Target, an HTH hxlR-type domain-containing protein: MQTDVNKERICPVAKTLSLIGGKWKGLLIYRLIDGKKRFNELQRMNPRISHRSLTLQLRELEASGLIKRTVYPVIPPKVEYELTELGQSMKPIIIAMYQWGRDYQDKESEGTASAKQTR

Starting nanobody, numbered sequentially along the chain: QVQLVESGGGLVQPGGRLRLSCAASGFTFSRAYMQWYRQSPGTERELVAAINGNGTPMDYGDSVKGRFTISRDNAKTTVYLEMNSLKPEDTATYYCSAITIRGTYWGRGTQVTVSS

Structure prediction before any mutation:
């Protein structure tokens, strides 16, 4: 007789990483912290992401319910992305990541001649 | 407890200027991401400006770029909005906001009215 274990539940940290992990998702949530953005604004804020990769990342964030995509019926057509209510609940986590990362970078600068720009 | 108190609003003529202040207490101000929002009756609240903890401006609303400047003084735990070339369309209640590791907080707002 096996022990009853909820095999559908994973570690909550692992769950969070499945939603915002990887190279771009957390950064995109950070870039939406101030409100609605168009695709080109997000790309300009993250110039190293390709157009194709940005499209995929936004699609996945939308599928996870963290952002929503709105198409306005105007001429020319206007498409905006913004955090959902669930996505907005991530803001404290994103700011904590920023604070920790900034502190880490400051310690690196004490040991080198180069300084890191953080935005 | 967290407090955000806006001041500096008022009535001003088109083309005029104002400086808003938001005095903050109850959290580690230098680590907080600070924002100004505004809202007119019957409209959605919209971003005006945002500034990170180290004092780098991060964003401005399209309608205020080049006219408004956000800044902060971490020693005084205060964030500012310098408002130049004011237009009737800038008439709104202006709210200070802080994003911290514990949550997002809002002030009660200060009224800005631009009228001839």
């Amino acid at each position: 007789m096996q022990t009853d274990v909820n095999k559908e539940r994973i570690c909550p940290v692992a769950k969070t990483l499945s939603l915002i992990g990887g190279k771009w998702k957390g950064l995109l949530i950070y870039r939406l912290i101030d409100g609605k953005k168009r695709f080109n604004e997000l790309q300009r804020m993250n110039p190293r992401i390709s157009h194709r990769s940005l499209t995929l990342q936004l699609r996945e964030l939308e599928a996870s319910g963290l952002i929503k995509r709105t198409v306005y019926p105007v001429i020319p057509p206007k498409v905006e992305y913004e955090l959902t209510e669930l996505g907005q609940s991530m803001k404290p986590i994103i700011i904590a990541m920023y604070q920790w990362g900034r502190d880490y970078q400051d310690k690196e600068s004490e040991g080198t001649a180069s300084a890191k720009q953080t935005r | 407890q967290v407090q955000l108190v806006e001041s500096g609003g008022g009535l001003v003529q088109p083309g005029g200027r104002l400086r808003l202040s938001c005095a903050a207490s109850g959290f580690t101000f230098s680590r907080a991401y600070m924002q100004w929002y505004r809202q007119s009756p019957g409209t959605e609240r919209e971003l005006v400006a945002a500034i990170n903890g180290n004092g780098t401006p991060m964003d401005y609303g399209d309608s205020v770029k080049g006219r408004f400047t956000i800044s902060r003084d971490n020693a005084k735990t205060t964030v500012y909005l310098e408002m130049n070339s004011l237009k009737p369309e800038d008439t709104a209640t202006y709210y200070c906001s802080a994003i911290t590791i514990r949550g997002t907080y809002w002030g009660r707002g200060t009224q800005v009215t631009v009228s001839s």

Every structure and binding effect described here is computed, not measured.

## Tyr33 to Gly

Problem: What happens when the binder's CDR1 loses a side chain through Tyr33 to Gly?

Solution: The variant comes out far behind the starting design in the prediction. Tyr33 rests against target Ile33, Asp34 and Ile95 and hydrogen-bonds to Asp34. Glycine offers neither ring nor hydroxyl, which may be why no reliable complex emerges.

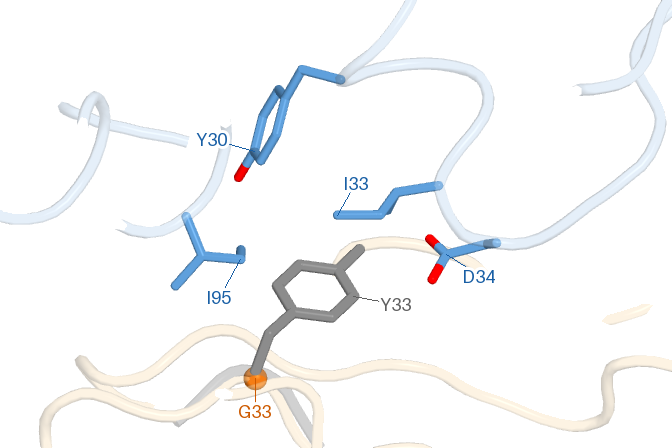
Tyr33 to Gly overlaid on the earlier pose, with the old side chain gray, the new residue orange and target Tyr30, Ile33, Asp34 and Ile95 blue. These views use one predicted model apiece and draw its polar contacts as dashes; the text goes by what most predictions agree on, which may be fewer bonds.

## Asp59 to Glu

Problem: How does Asp59 to Glu, a longer acid in the binder's CDR2, fare?

Solution: It ranks lower. Asp59 forms a salt bridge with target Lys37 but also touches the like-charged Asp34. Glutamate plausibly keeps that repulsion while disturbing the fit, though its placement is uncertain.

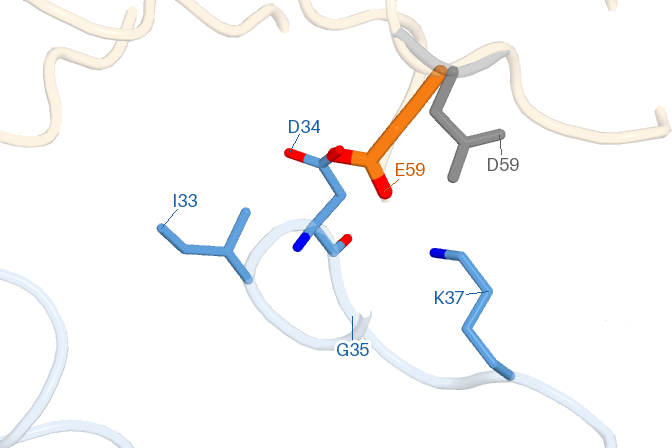
Asp59 to Glu overlaid on the earlier pose, near target Asp34 and Lys37.

## Tyr33 to Leu

Problem: What does the CDR1 mutation Tyr33 to Leu do?

Solution: It is predicted to diminish binding sharply, and the model finds no convincing pose. Leucine is hydrophobic, like target Ile33 and Ile95, but lacks tyrosine's reach and cannot replace its hydrogen bond to Asp34.

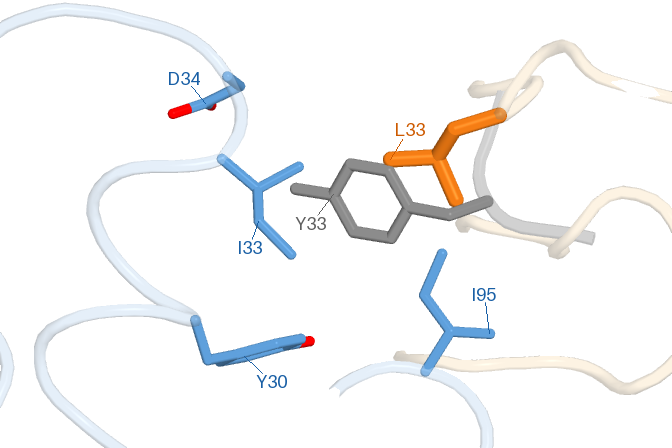
Tyr33 to Leu beside target Tyr30, Ile33, Asp34 and Ile95.

## Met58 to Phe

Problem: What follows from placing an aromatic ring in CDR2 with Met58 to Phe?

Solution: The variant is far inferior by the score. Met58 only grazes target Tyr30 and Asp34, so lost contacts explain little. A rigid ring may fit poorly where a flexible chain sat, but there is no dependable structure to check.

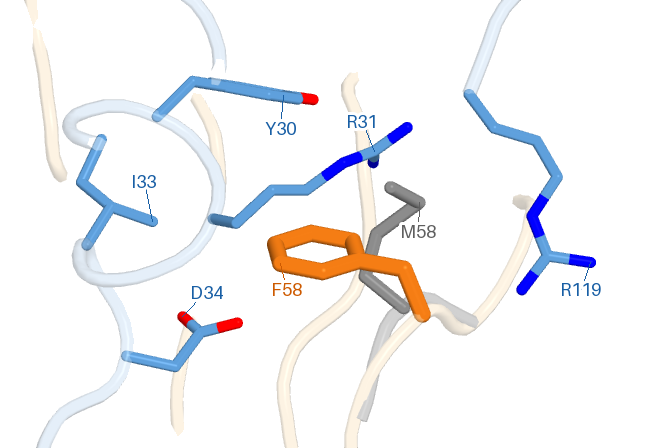
Met58 to Phe overlaid on the earlier pose, near target Tyr30, Arg31 and Asp34.

## Thr104 to Tyr

Problem: How does the binder respond to Thr104 to Tyr in CDR3?

Solution: It is predicted to bind much more weakly. Thr104 merely brushes target Lys91, and the variant cannot be placed with confidence. The larger side chain might disturb the loop, but the contacts do not settle the cause.

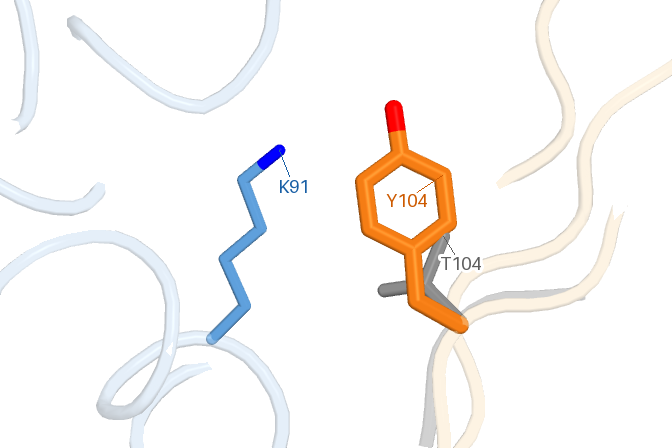
Thr104 to Tyr overlaid on the earlier pose, beside target Lys91.

## Asn54 to Ser

Problem: What is the effect of Asn54 to Ser, a smaller polar residue in CDR2?

Solution: The variant ranks far lower, and its pose is unreliable. Asn54 makes only faint contact with target Tyr98 and Arg102, too little to explain the drop. Its amide may support the loop's shape or reach these polar partners in a way serine cannot.

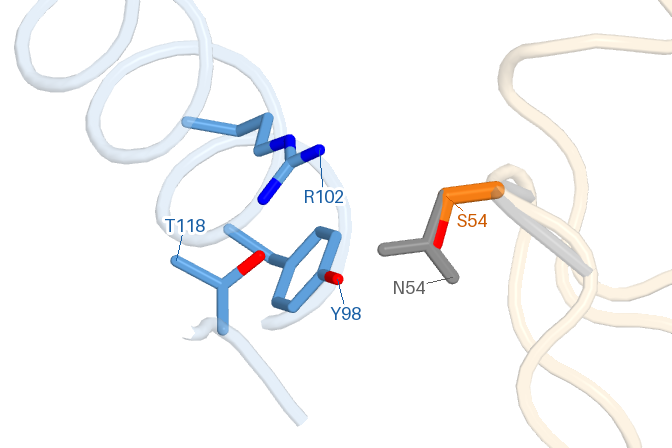
Asn54 to Ser overlaid on the earlier pose, near target Tyr98 and Arg102.

## Asp59 to Asn

Problem: What happens when Asp59 to Asn removes a charge from CDR2?

Solution: The variant comes out ahead in the prediction and becomes the best design so far. Asn59 still lies against target Asp34, now without a like charge, while the salt bridge to Lys37 disappears. Relief from repulsion seems to outweigh that loss, consistent with the poor result for glutamate. Asn59 is carried forward.

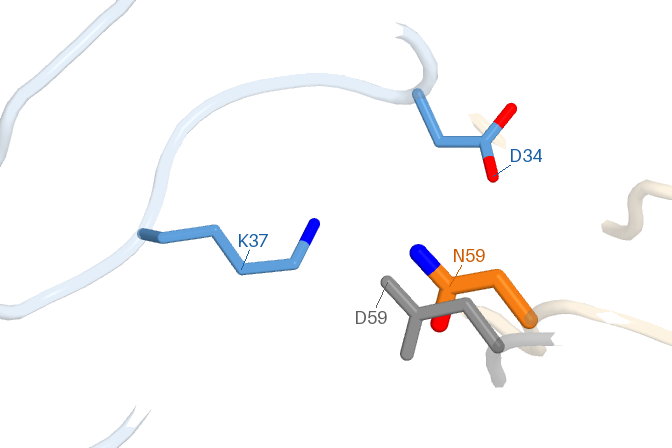
Asp59 to Asn beside target Asp34 and Lys37.

## Gly103 to Arg

Problem: With Asn59 in place, how does Gly103 to Arg in CDR3 compare?

Solution: It is inferior by the score to the best design so far. Glycine and arginine both just skim target Pro92, so the contacts offer no explanation. Arginine finds no new partner and may restrict a backbone that glycine leaves flexible.

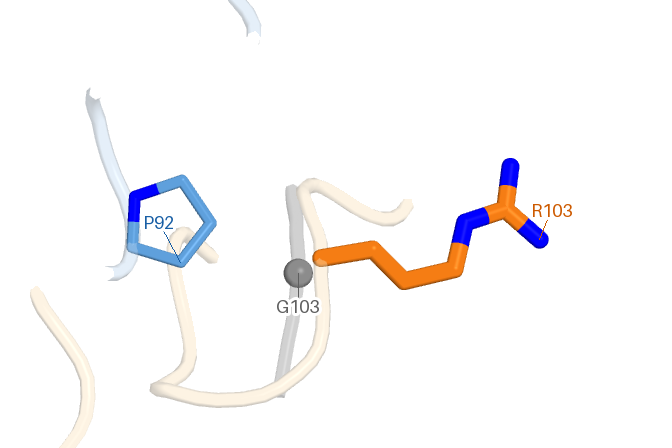
Gly103 to Arg near target Pro92.

## Ala50 to Arg

Problem: What does a positive charge in CDR2, from Ala50 to Arg, do?

Solution: Predicted binding is much weaker. Ala50 lightly touches target Asp34, an acid that could in principle pair with arginine, yet no credible complex forms. The long side chain probably crowds an area already occupied by binder Tyr33, Leu47 and Asn59.

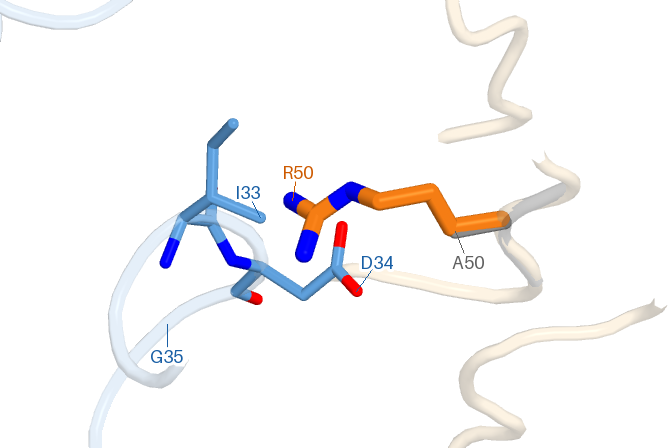
Ala50 to Arg overlaid on the earlier pose, near target Ile33, Asp34 and Gly35.

## Tyr33 to Phe

Problem: What changes when Tyr33 to Phe removes just a hydroxyl from CDR1?

Solution: The variant falls far behind in the prediction. The ring keeps target Ile95 but trades Ile33 and Asp34 for Tyr30 and Tyr98. Both its own hydrogen bond to Asp34 and that of binder Gln35 vanish, and a new backbone bond from binder Arg31 to target Gln99 does not compensate. The hydroxyl appears to hold the ring in position.

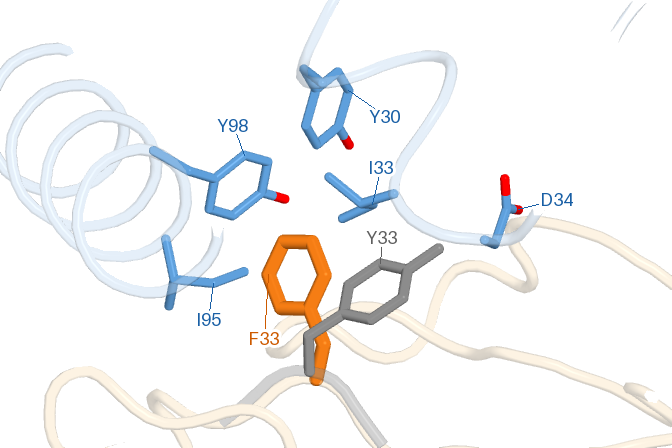
Tyr33 to Phe among target Tyr30, Ile33, Asp34, Ile95 and Tyr98.

## Ile99 to Val

Problem: How does trimming one carbon from CDR3 with Ile99 to Val turn out?

Solution: This mutation is predicted to diminish binding greatly. Ile99 nestles against target Ile33, Lys91 and Ile95, a largely hydrophobic patch if lysine's carbon chain is included. Valine may be too short to fill it, although the resulting pose is uncertain.

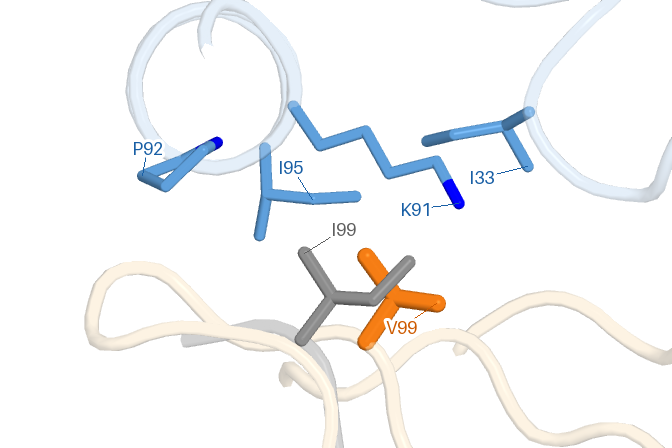
Ile99 to Val beside target Ile33, Lys91, Pro92 and Ile95.

## Arg31 to Thr

Problem: What comes of Arg31 to Thr in the binder's CDR1?

Solution: The variant ranks lower. Threonine preserves arginine's contact with target Gln99 but cannot form its salt bridge to Asp103. The likely cost is giving up that pairing with nothing gained in exchange.

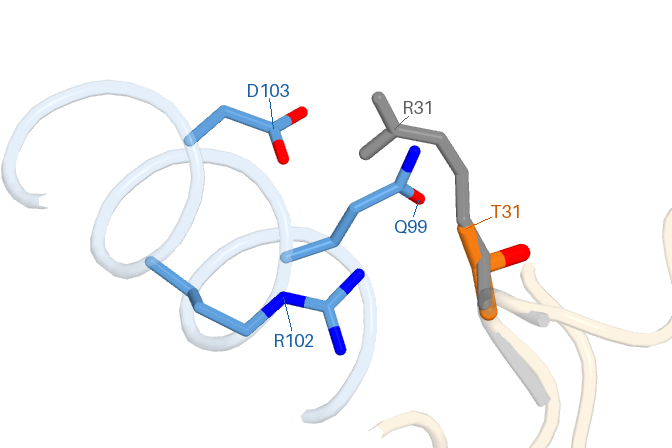
Arg31 to Thr near target Gln99, Arg102 and Asp103.

## Ile101 to Phe

Problem: How does a larger hydrophobic residue fare in CDR3, with Ile101 to Phe?

Solution: It is predicted to bind more weakly. Both side chains lean on target Ala96, so the ring adds bulk without adding partners. It may sit less comfortably against the helix, though the contacts do not show why.

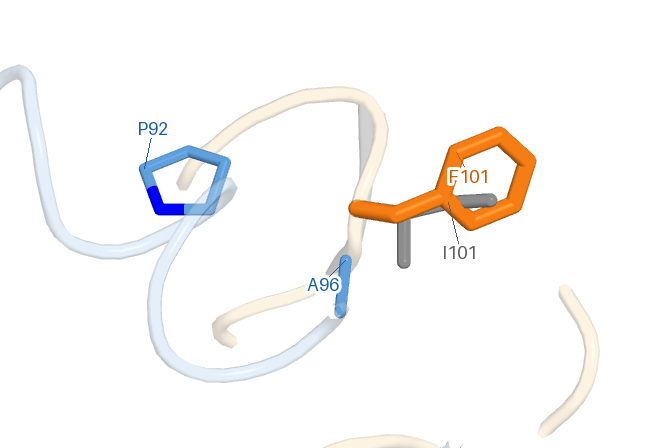
Ile101 to Phe beside target Pro92 and Ala96.

## Met58 to Glu

Problem: What happens when Met58 to Glu puts an acid into CDR2?

Solution: The variant ranks about level with the best design so far and is not kept. Marginal contacts with target Tyr30 and Asp34 become equally marginal ones with Tyr30 and Arg31, while binder Asn52 gains contact with target Tyr98. This position seems to accept a flexible chain, charged or not, more readily than a ring.

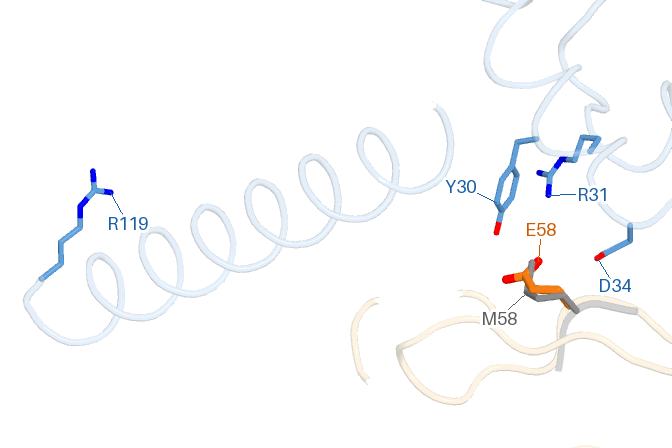
Met58 to Glu near target Tyr30, Arg31 and Asp34.

## Ile99 to Glu

Problem: What does an acid do in CDR3, through Ile99 to Glu?

Solution: The variant is far inferior by the score, with no trustworthy pose. Glutamate could in theory pair with target Lys91, but it would put a charge against Ile33 and Ile95. Together with valine, this suggests that the site needs isoleucine's size as well as its hydrophobicity.

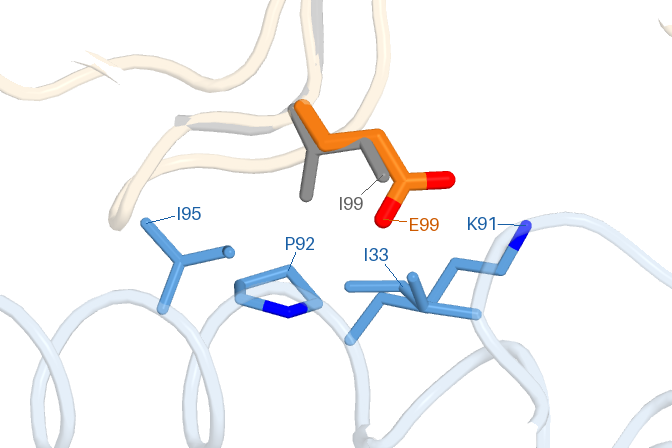
Ile99 to Glu overlaid on the earlier pose, near target Ile33, Lys91 and Ile95.

## Ile101 to Val

Problem: How does the shortening Ile101 to Val affect CDR3?

Solution: Predicted binding is essentially unchanged, and isoleucine stays. Valine maintains the contact with target Ala96. Unlike binder position 99, this one can apparently spare a carbon, and a compact branched side chain is enough.

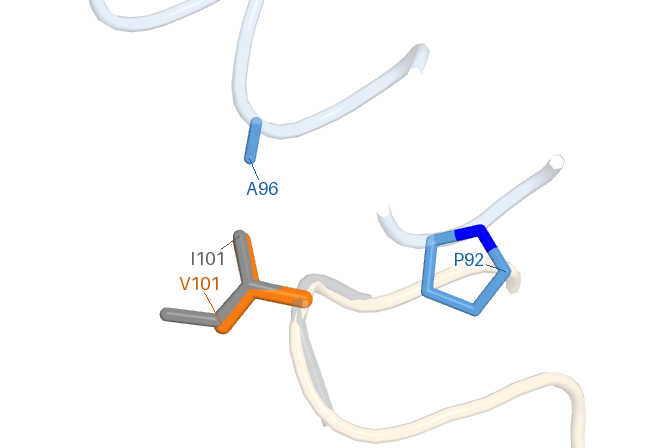
Ile101 to Val beside target Pro92 and Ala96.

## Arg31 to Pro

Problem: What follows when Arg31 to Pro constrains the binder's CDR1 backbone?

Solution: The mutation is predicted to boost binding and gives the new best design so far. Proline keeps the contact with target Gln99 and loses the Asp103 salt bridge, but binder Ser30 gains backbone and side-chain hydrogen bonds to target Arg102. Binder Tyr33 exchanges target Ile95 for Tyr30, and binder Gln35 loses its bond to Asp34. Proline may set the loop in a shape that repays these losses, which threonine does not.

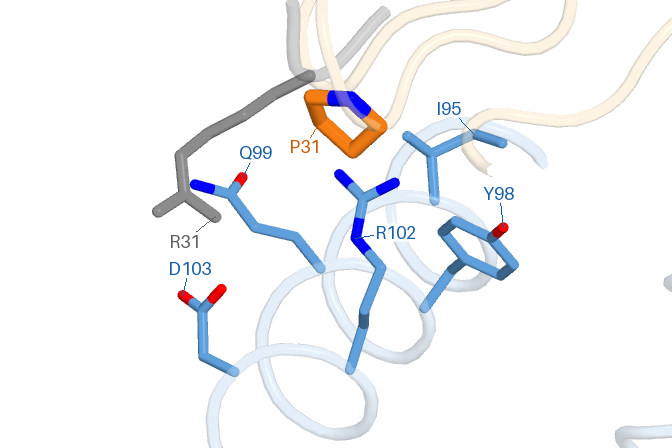
Arg31 to Pro near target Tyr98, Gln99, Arg102 and Asp103.

## Pro31 to Ala

Problem: Starting from the design with Pro31 and Asn59, what does Pro31 to Ala do?

Solution: It comes out behind in the prediction. Alanine touches target Gln99 just as proline does, so the contacts do not separate them. The result supports the inference that proline helps through backbone rigidity rather than smallness alone.

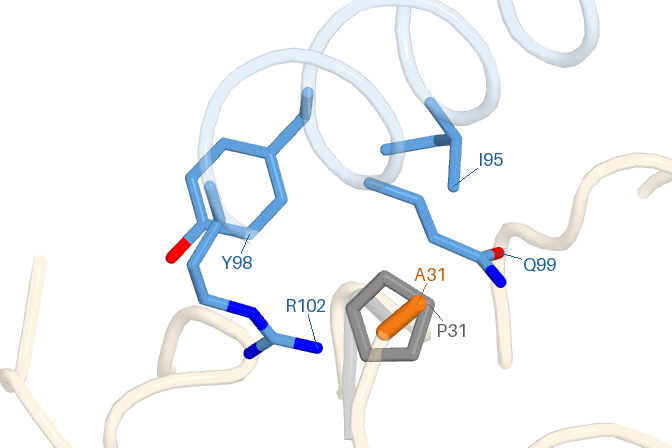
Pro31 to Ala near target Tyr98, Gln99 and Arg102.

## Tyr33 to Ile

Problem: In this version of CDR1, how does Tyr33 to Ile fare?

Solution: It ranks far lower and cannot be positioned reliably. Tyr33 now lies against target Tyr30, Ile33 and Asp34 and still hydrogen-bonds to Asp34. Like glycine, leucine and phenylalanine, isoleucine lacks the hydroxyl that this contact seems to require.

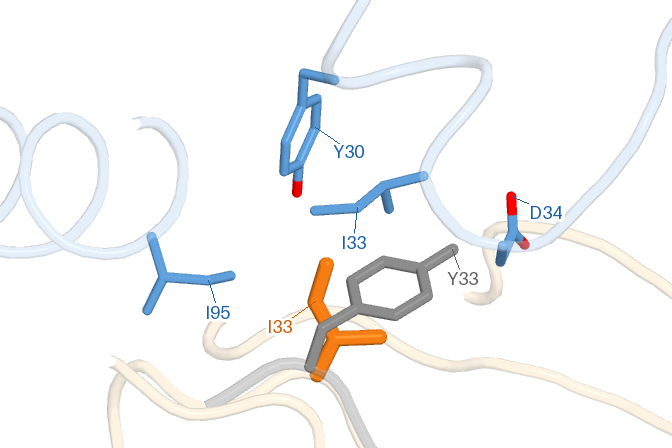
Tyr33 to Ile beside target Tyr30, Ile33, Asp34 and Ile95.

## What this target wants from a binder

The best design overall carries Asp59 to Asn and Arg31 to Pro. It ranks far higher than the start, and its predicted interface is moderately confident.

Final sequence: QVQLVESGGGLVQPGGRLRLSCAASGFTFSPAYMQWYRQSPGTERELVAAINGNGTPMNYGDSVKGRFTISRDNAKTTVYLEMNSLKPEDTATYYCSAITIRGTYWGRGTQVTVSS

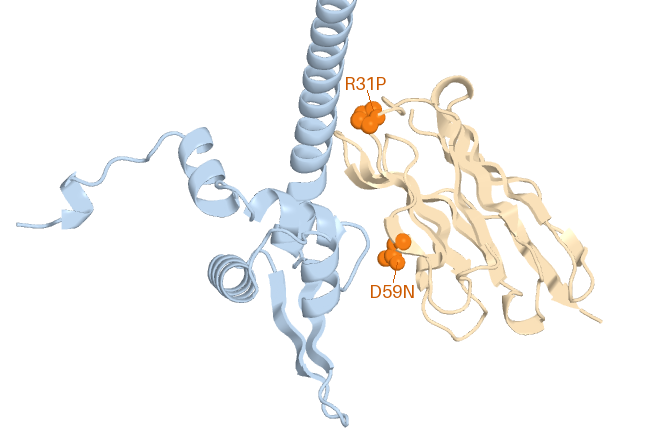
The final complex, with the target pale blue, the binder pale orange and the side chains that differ from the start as orange spheres.

Around target Asp34, the predictions favor tyrosine at binder position 33 for its ring and hydrogen bond, with neutral Asn59 and framework Leu47 alongside. They disfavor an acid at binder position 59, even with target Lys37 nearby, and replacing the small Ala50 with arginine.

On the patch formed by target Ile33, Lys91, Ile95 and Ala96, they favor branched hydrophobic side chains: isoleucine at binder position 99, and isoleucine or valine at 101.

Near target Tyr98, Gln99 and Arg102, they favor a rigid Pro31 and polar partners. In the final model, binder Ser30 hydrogen-bonds to Arg102, while Asn54 and the backbone of Gly53 bond to both Tyr98 and Arg102.

Finally, the predictions argue against shortening Asn54 to serine, shrinking or charging Ile99, and adding bulky side chains at binder positions 58, 101, 103 and 104, where a light contact is no guarantee of spare room.